Side-chain swaps in a minibinder against metallo-beta-lactamase L1

The target is bacterial metallo-beta-lactamase L1.

Target sequence: MPQDIVTINLGGINCYLVKSTVGCILIDTGISTKRFKLEKELERVGCKTEDVNLIVLTHGDHDHAGNCQYLNKKYGIKIAMHNGDSGMVERGDMNWNRKANPDKISILFKMISFLFGRSIKFDTFKPDMYIEDGYDFSVHGVDAKVVHIPGHSMGSIGILTTDGDFICGDLLINIGKPSLHFAISDINEANSSVEKLKPLEIKTVYPGHGKPFQMELFIKKYPCPCDSIKM

Starting binder sequence: SEEEKAEQVFQLLLFVRDKLPIEGLEGLTRESFEEFRRKHPEKYDILVKFYNDLVDYLEDNGFDVPEENKKAFR

Computed backbone of the complex, before any changes:
Amino acid sequence: MPQDIVTINLGGINCYLVKSTVGCILIDTGISTKRFKLEKELERVGCKTEDVNLIVLTHGDHDHAGNCQYLNKKYGIKIAMHNGDSGMVERGDMNWNRKANPDKISILFKMISFLFGRSIKFDTFKPDMYIEDGYDFSVHGVDAKVVHIPGHSMGSIGILTTDGDFICGDLLINIGKPSLHFAISDINEANSSVEKLKPLEIKTVYPGHGKPFQMELFIKKYPCPCDSIKM
Amino acid sequence: SEEEKAEQVFQLLLFVRDKLPIEGLEGLTRESFEEFRRKHPEKYDILVKFYNDLVDYLEDNGFDVPEENKKAFR
């Protein structure tokens, strides 16, 4: 069944809408301060907020999960995520179930985020569904499945369509160039997750930040994914 | 000068806020930066110590860091 991926950019944070003739799934929700823009963009691209069948979170960081409570309470939309990140959204604790990462750049970004971002409240919620590797979205009207891709967080997932489109959350980003995310919980898991993706014949990667890019070109340029960032 | 270094750090953080997906930098203003320097001089010193590492990181990852941010610390 033909389906489209529509990008909703909320000030550098991407949400994706997977649309088919029978279903509409929202992948990530942005930060709470972009709530109005999220609903405006959904209407602009032809999917009214009340018509979203399911919210799927790629991971539990508040810049991706920030509007879930609002959308669930106002529209009754169910929320699905991997259980490895569930405490992040239930407790409002982005460090829940995350490994310490001693690399200096990751520590530096974590420090500045903590210092300048504490005024933004996160609206906590309990996910309605816990989904794992191999979960099939066909019951929601789209031909896609979950791939578990830990590294940025323990519960990071991607959504792989039958057309070879991969929504990868923050495992990979494209800010200036395609790369691993700067803020990595576990570099070894992130590398392993990219290695798992290589045989899946992914064509286009749709990252949590930045424009889509071709997986083949990324793999060719960085046979070891860790070389895409200098740490 | 100490104030020139502080201005360069502030401008680099603004560049990061505007170009990178760093959560929480929405609260970065001149006032919040000056309060940070006053309340957390040890963390400010960390930013100064790793300033050039951060610039190198950004350039290696495809960002055009303004020349003004490269001159005083290189």
């Amino acid at each position: 069944m033909p389906q489209d991926i529509v990008t909703i950019n909320l000030g550098g944070i991407n949400c994706y809408l997977v649309k088919s003739t029978v279903g509409c799934i929202l992948i990530d929700t942005g930060i709470s301060t972009k709530r109005f823009k999220l609903e405006k963009e959904l209407e602009r691209v032809g999917c009214k907020t009340e018509d979203v069948n399911l919210i799927v979170l790629t991971h539990g960081d508040h810049d991706h999960a920030g509007n879930c409570q609002y959308l669930n309470k106002k529209y009754g939309i169910k929320i699905a995520m991997h259980n490895g990140d569930s405490g992040m959204v239930e407790r409002g604790d982005m460090n829940w179930n995350r490994k310490a990462n001693p690399d200096k750049i990751s520590i530096l970004f974590k420090m500045i985020s903590f210092l300048f971002g504490r005024s933004i409240k996160f609206d906590t919620f309990k996910p309605d569904m816990y989904i794992e590797d191999g979960y099939d979205f066909s019951v929601h009207g789209v031909d896609a499945k979950v791939v578990h891709i830990p590294g940025h967080s323990m519960g990071s997932i991607g959504i792989l369509t039958t057309d070879g489109d991969f929504i990868c959350g923050d495992l990979l980003i494209n800010i200036g160039k395609p790369s691993l995310h700067f803020a990595i919980s576990d570099i070894n898991e992130a590398n392993s997750s990219v290695e798992k993706l290589k045989p899946l014949e992914i064509k286009t990667v749709y990252p949590g930040h930045g424009k889509p890019f071709q997986m083949e070109l990324f793999i060719k340029k960085y046979p070891c994914p860790c070389d895409s960032i200098k740490m | 000068s100490e104030e020139e270094k502080a201005e360069q750090v502030f401008q680099l953080l603004l560049f990061v806020r505007d170009k990178l997906p760093i959560e929480g930098l929405e609260g970065l203003t001149r006032e919040s930066f000056e309060e940070f320097r006053r309340k957390h001089p040890e963390k400010y010193d960390i930013l100064v110590k790793f300033y050039n590492d951060l610039v190198d990181y950004l350039e290696d990852n495809g960002f055009d860091v303004p020349e003004e941010n490269k001159k005083a610390f290189r």

All structures and changes in binding described here are computed predictions, not experimental observations.

The first step swaps binder leucine 20 to tryptophan and glycine 62 to asparagine, and is predicted to weaken binding. Leu20 rests against target Phe109 and Phe182, while Gly62 has no lasting contact. The variant cannot be placed reliably, so crowding by the larger ring is only a possibility. The starting design remains the reference, the best so far and the basis for the next step.

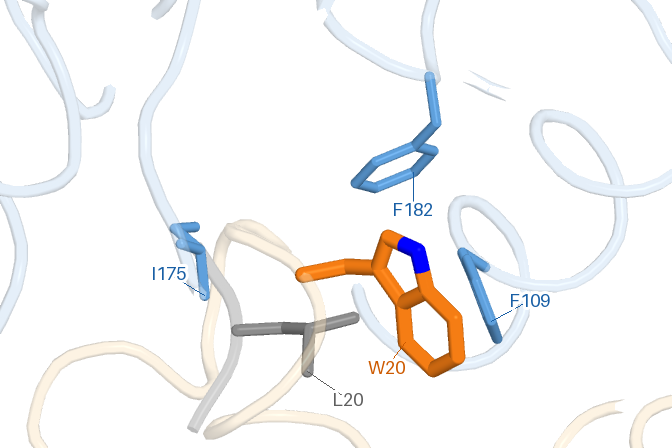
Binder leucine 20 to tryptophan, with the old side chain gray, the new one orange, and target Phe109, Ile175 and Phe182 blue. Here and below, any dashes link polar atoms that lie close in one sampled model; the discussion ignores those that don't recur across predictions.

Swapping binder asparagine 61 to leucine and phenylalanine 63 to tyrosine is also predicted to weaken binding. Both original residues touch target Phe182, with Asn61 also meeting target Ile229 and Phe63 meeting target Ile175. The new complex is too uncertain to implicate either swap, and neither is kept.

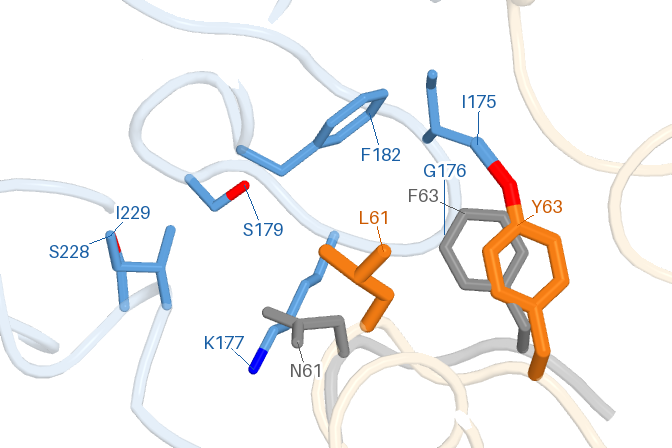
Binder asparagine 61 to leucine and phenylalanine 63 to tyrosine, near target Ile175, Phe182 and Ile229.

Step three changes binder isoleucine 22 to valine and asparagine 61 to arginine, and is predicted to strengthen binding greatly. Position 22 leaves target Phe109 and only grazes Gly12 and Ile175. Arg61 lies along target Lys177 and hydrogen bonds to Ser179 and the Ile175 backbone, while binder Asp60 gains a salt bridge to that lysine. Arginine's reach and hydrogen-bond donors plausibly supply what asparagine and leucine cannot, although the valine may contribute. This becomes the reference.

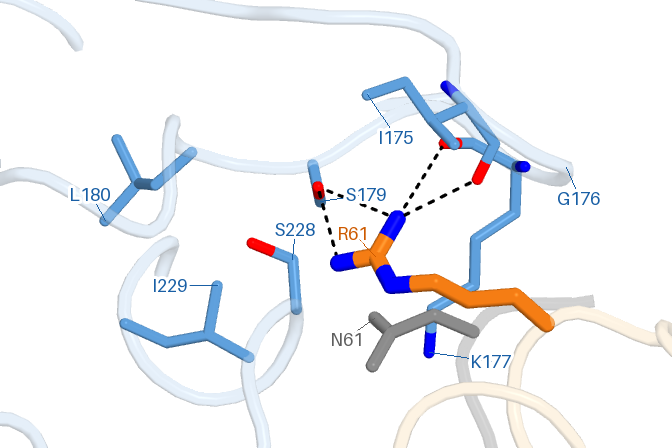
Binder asparagine 61 to arginine, near target Ile175, Lys177 and Ser179.

With binder glutamate 23 changed to phenylalanine and phenylalanine 36 to threonine, predicted binding is essentially unchanged. Position 23 trades target Gly11 and Ile13 for Phe109 and Phe182, and position 36 still meets target Leu115 and Phe116. Lost backbone hydrogen bonds to target Phe116 and Gly117 may offset the new aromatic contact. The reference stands.

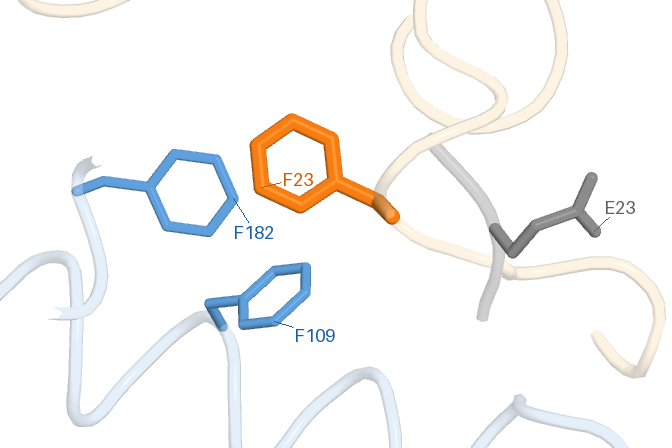
Binder glutamate 23 to phenylalanine beside target Phe109 and Phe182, with the old binder overlaid on the new pose.

Step five swaps binder glycine 27 to tyrosine, histidine 40 to leucine and lysine 43 to tryptophan. Binding is predicted to weaken sharply. Tyr27 reaches target Arg118, but the backbone hydrogen bonds from binder positions 24, 26 and 27 to target Gly117 and Phe116 disappear. Positions 40 and 43 keep their partners, which suggests that the loop depends on glycine's conformational freedom. The swaps are dropped.

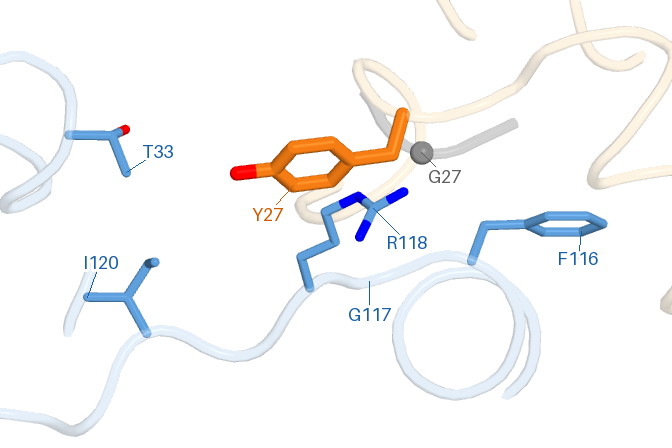
Binder glycine 27 to tyrosine, near target Phe116, Gly117 and Arg118.

Changing binder leucine 13 to isoleucine, valine 22 to aspartate and lysine 39 to glutamine is predicted to weaken binding. Asp22 gains a hydrogen bond to target His209, but position 13 loses target Ile112, and position 39 stays off the interface. The new bond may not repay the lost packing and the cost of taking a carboxylate out of water. The reference is retained.

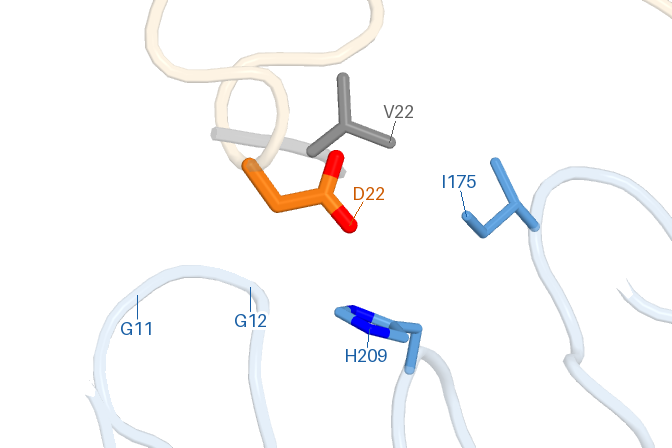
Binder valine 22 to aspartate, near target Gly12, Ile175 and His209.

Step seven combines binder glutamate 23 to phenylalanine, phenylalanine 50 to glutamine and aspartate 53 to tyrosine. Together they are predicted to strengthen binding. Phe23 now settles among target Ile31, His62, Asp63, Met94 and Ile120. Position 53 exchanges its salt bridge with target Lys104 for broader packing across Lys104, Ile105 and Met231, while position 50 loosens against target Lys104 and Leu108. The added packing seems to outweigh lost backbone hydrogen bonds in the binder loop. Since Phe23 brought no net gain in step four, its companion swaps probably matter. All three enter the reference.

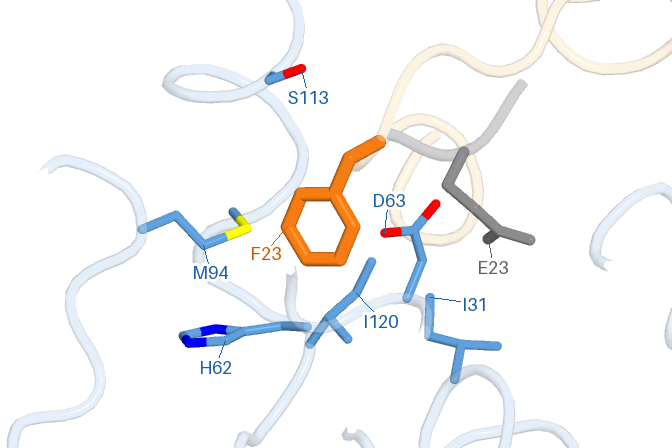
Binder glutamate 23 to phenylalanine among target Ile31, His62, Met94 and Ile120, with the old binder overlaid on the new pose.

Next come binder valine 22 to methionine and glutamate 34 to leucine, a pair predicted to strengthen binding. Val22 in the reference leans on target Phe109 and Phe182. Met22 instead lies against target Gly12, Ile175 and His209 and forms a backbone hydrogen bond with Gly11, while binder Phe23 takes over the two target rings. Position 34 has no persistent contact either way, so the long, flexible methionine is the likelier cause. Both swaps are carried forward.

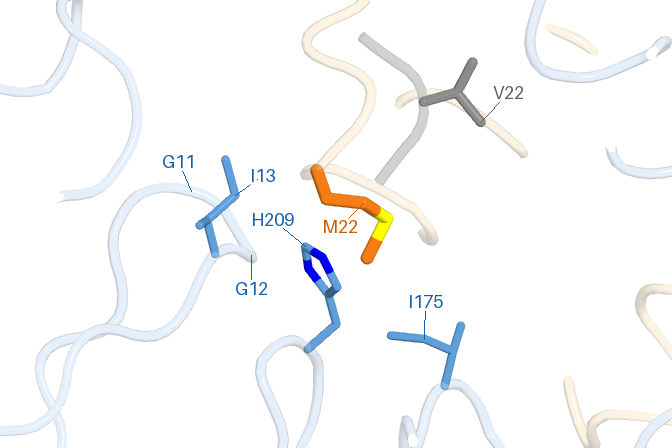
Binder valine 22 to methionine near target Gly11, Gly12, Ile175 and His209, with the old binder overlaid on the new pose.

In step nine, binder phenylalanine 23 to tyrosine and leucine 25 to tyrosine are predicted to weaken binding severely. Phe23 sits against target Phe109 and Phe182, and Leu25 against target Ile112 and Phe116. These nonpolar surroundings may tolerate hydroxyls or added bulk poorly, but no dependable structure emerges to show it. The reference holds.

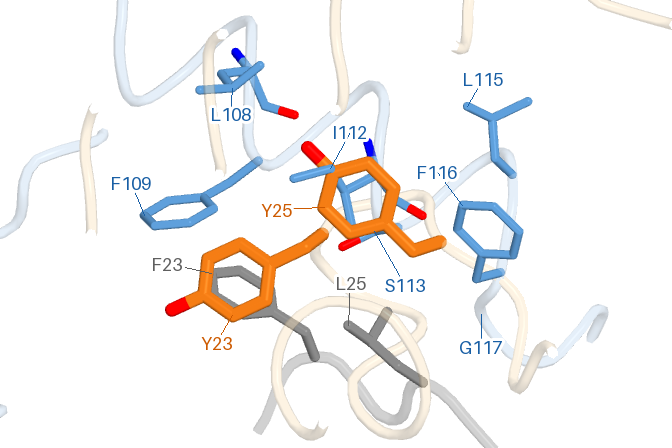
Binder phenylalanine 23 and leucine 25 to tyrosine, overlaid on the earlier pose near target Phe109, Ile112 and Phe116.

Swapping binder phenylalanine 15 to tyrosine, methionine 22 to glycine and lysine 43 to arginine is predicted to weaken binding greatly. Gly22 only skims the site that methionine occupied, and position 43 loses target Leu115 and scarcely reaches Met111. Position 15 remains out of steady contact. Lost packing is the likely explanation, and the variant is set aside.

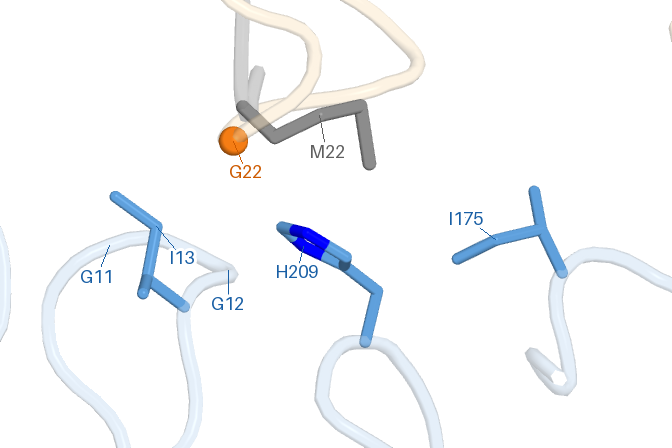
Binder methionine 22 to glycine, near target Gly12, Ile175 and His209.

Step eleven turns binder leucine 25 to glutamine and isoleucine 46 to phenylalanine, and binding is predicted to weaken steeply. Gln25 retains target Ile112 and Phe116, and Phe46 meets target Leu108 as well as Met111, so the contacts alone do not explain the loss. A polar amide on a hydrophobic patch is one possible cost. Neither swap is kept.

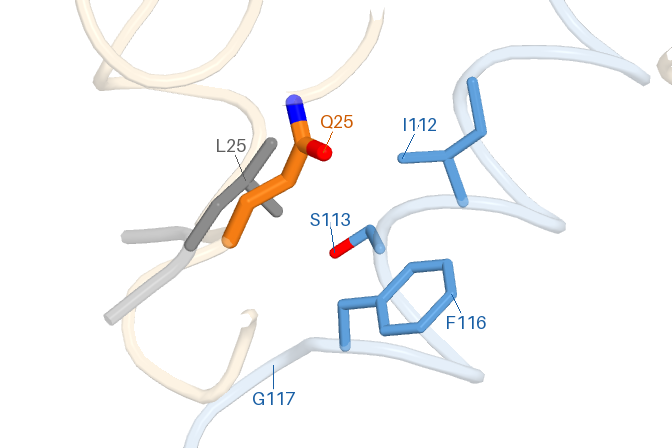
Binder leucine 25 to glutamine, near target Ile112 and Phe116.

Together, binder proline 21 to histidine, phenylalanine 23 to valine and tyrosine 57 to methionine are predicted to weaken binding by a wide margin. In the reference, Pro21 touches target Gly11 and both aromatic residues meet target Phe109. Removing those rings and the proline's rigidity could undo the fit, though the variant's position is uncertain. The reference is unchanged.

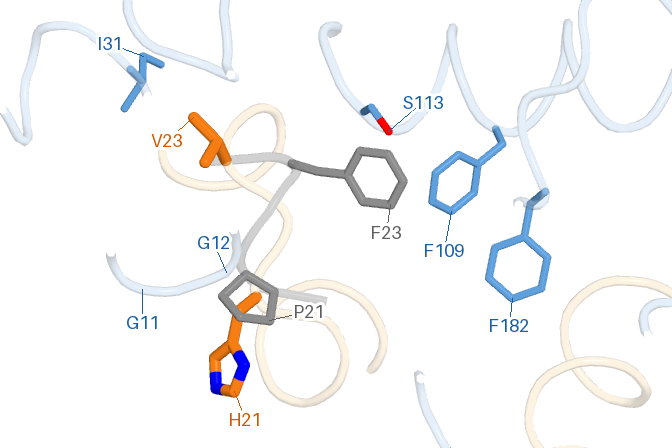
Binder phenylalanine 23 to valine and proline 21 to histidine, near target Gly11, Phe109 and Phe182.

Step thirteen, binder leucine 28 to aspartate with phenylalanine 63 to isoleucine, is predicted to weaken binding greatly. Leu28 covers target Phe116, and Phe63 lies on target Ile175 and Gly176. No reliable arrangement is found, but a charge beside an aromatic face and a shorter side chain at 63 could each be costly. Both are discarded.

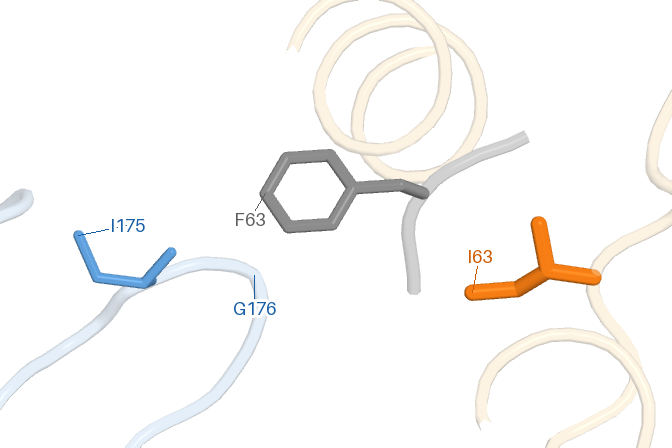
Binder phenylalanine 63 to isoleucine, overlaid on the earlier pose beside target Ile175 and Gly176.

When binder leucine 54 goes to arginine and tyrosine 57 to phenylalanine, binding is predicted to weaken sharply. Both positions lose target Phe109: Arg54 shifts to target Leu108, and Phe57 trades target Ile105 for Phe182 while keeping Met231. A charge on this hydrophobic face is a plausible cause, although the lost hydroxyl may also matter. The reference stays.

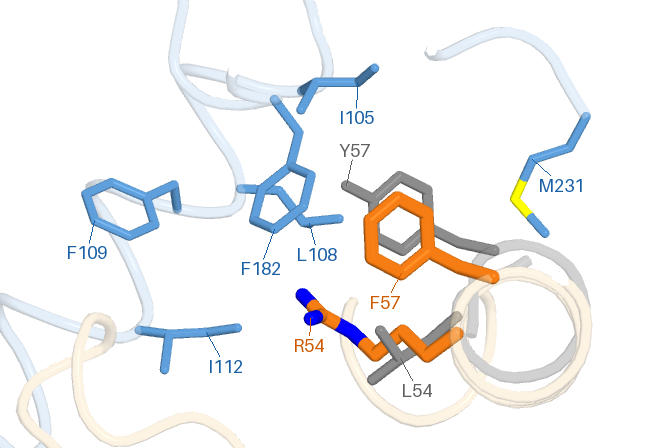
Binder leucine 54 to arginine and tyrosine 57 to phenylalanine, near target Leu108, Phe109 and Phe182.

Step fifteen swaps binder serine 32 to tyrosine and leucine 54 to tyrosine, and is predicted to weaken binding severely. Ser32 only brushes target Phe116, whereas Leu54 rests on target Phe109. Either ring may be too large for its site, but the complex is too uncertain to tell. Neither is adopted.

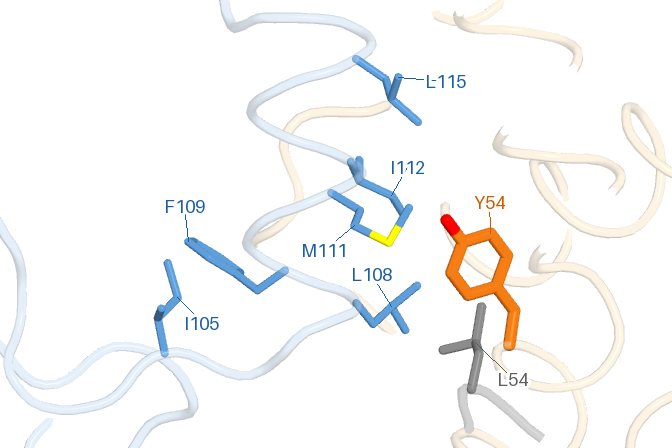
Binder leucine 54 to tyrosine, near target Leu108, Phe109 and Ile112.

The best design is therefore the reference from step eight, which differs from the start by Met22, Phe23, Leu34, Gln50, Tyr53 and Arg61. Its interface is modelled with confidence, and it is predicted to bind far more strongly than the starting binder.

Final binder sequence: SEEEKAEQVFQLLLFVRDKLPMFGLEGLTRESFLEFRRKHPEKYDILVKQYNYLVDYLEDRGFDVPEENKKAFR

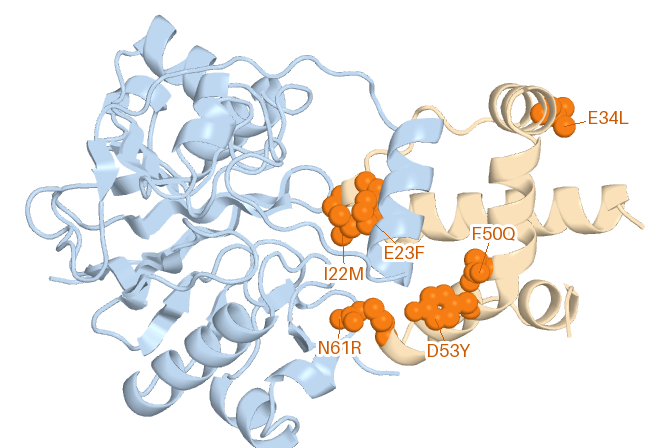
The final complex, with the target pale blue, the binder pale orange and the changed side chains as orange spheres.

The predictions favor a binder that covers the target's hydrophobic helical face, especially Phe109, Ile112 and Phe116, with nonpolar side chains: leucines at 13, 20, 25, 28, 47 and 54, and phenylalanine at 23. Around this core they favor a long nonpolar residue at 22 against target Ile175 and His209, phenylalanine at 63, and tyrosines at 53 and 57 over target Ile105 and Met231. Polar recognition comes from binder Arg61 and Asp60 at target residues 175 to 179, a salt bridge from binder Glu26 to target Arg118, and backbone hydrogen bonds from binder Gly24 and Gly27.

Because the swaps come in groups, each single preference is an inference. Taken together, the predictions disfavor polar or charged groups at binder positions 25, 28 and 54, bulky rings at 20, 25, 27 and 54, and glycine or aspartate at 22.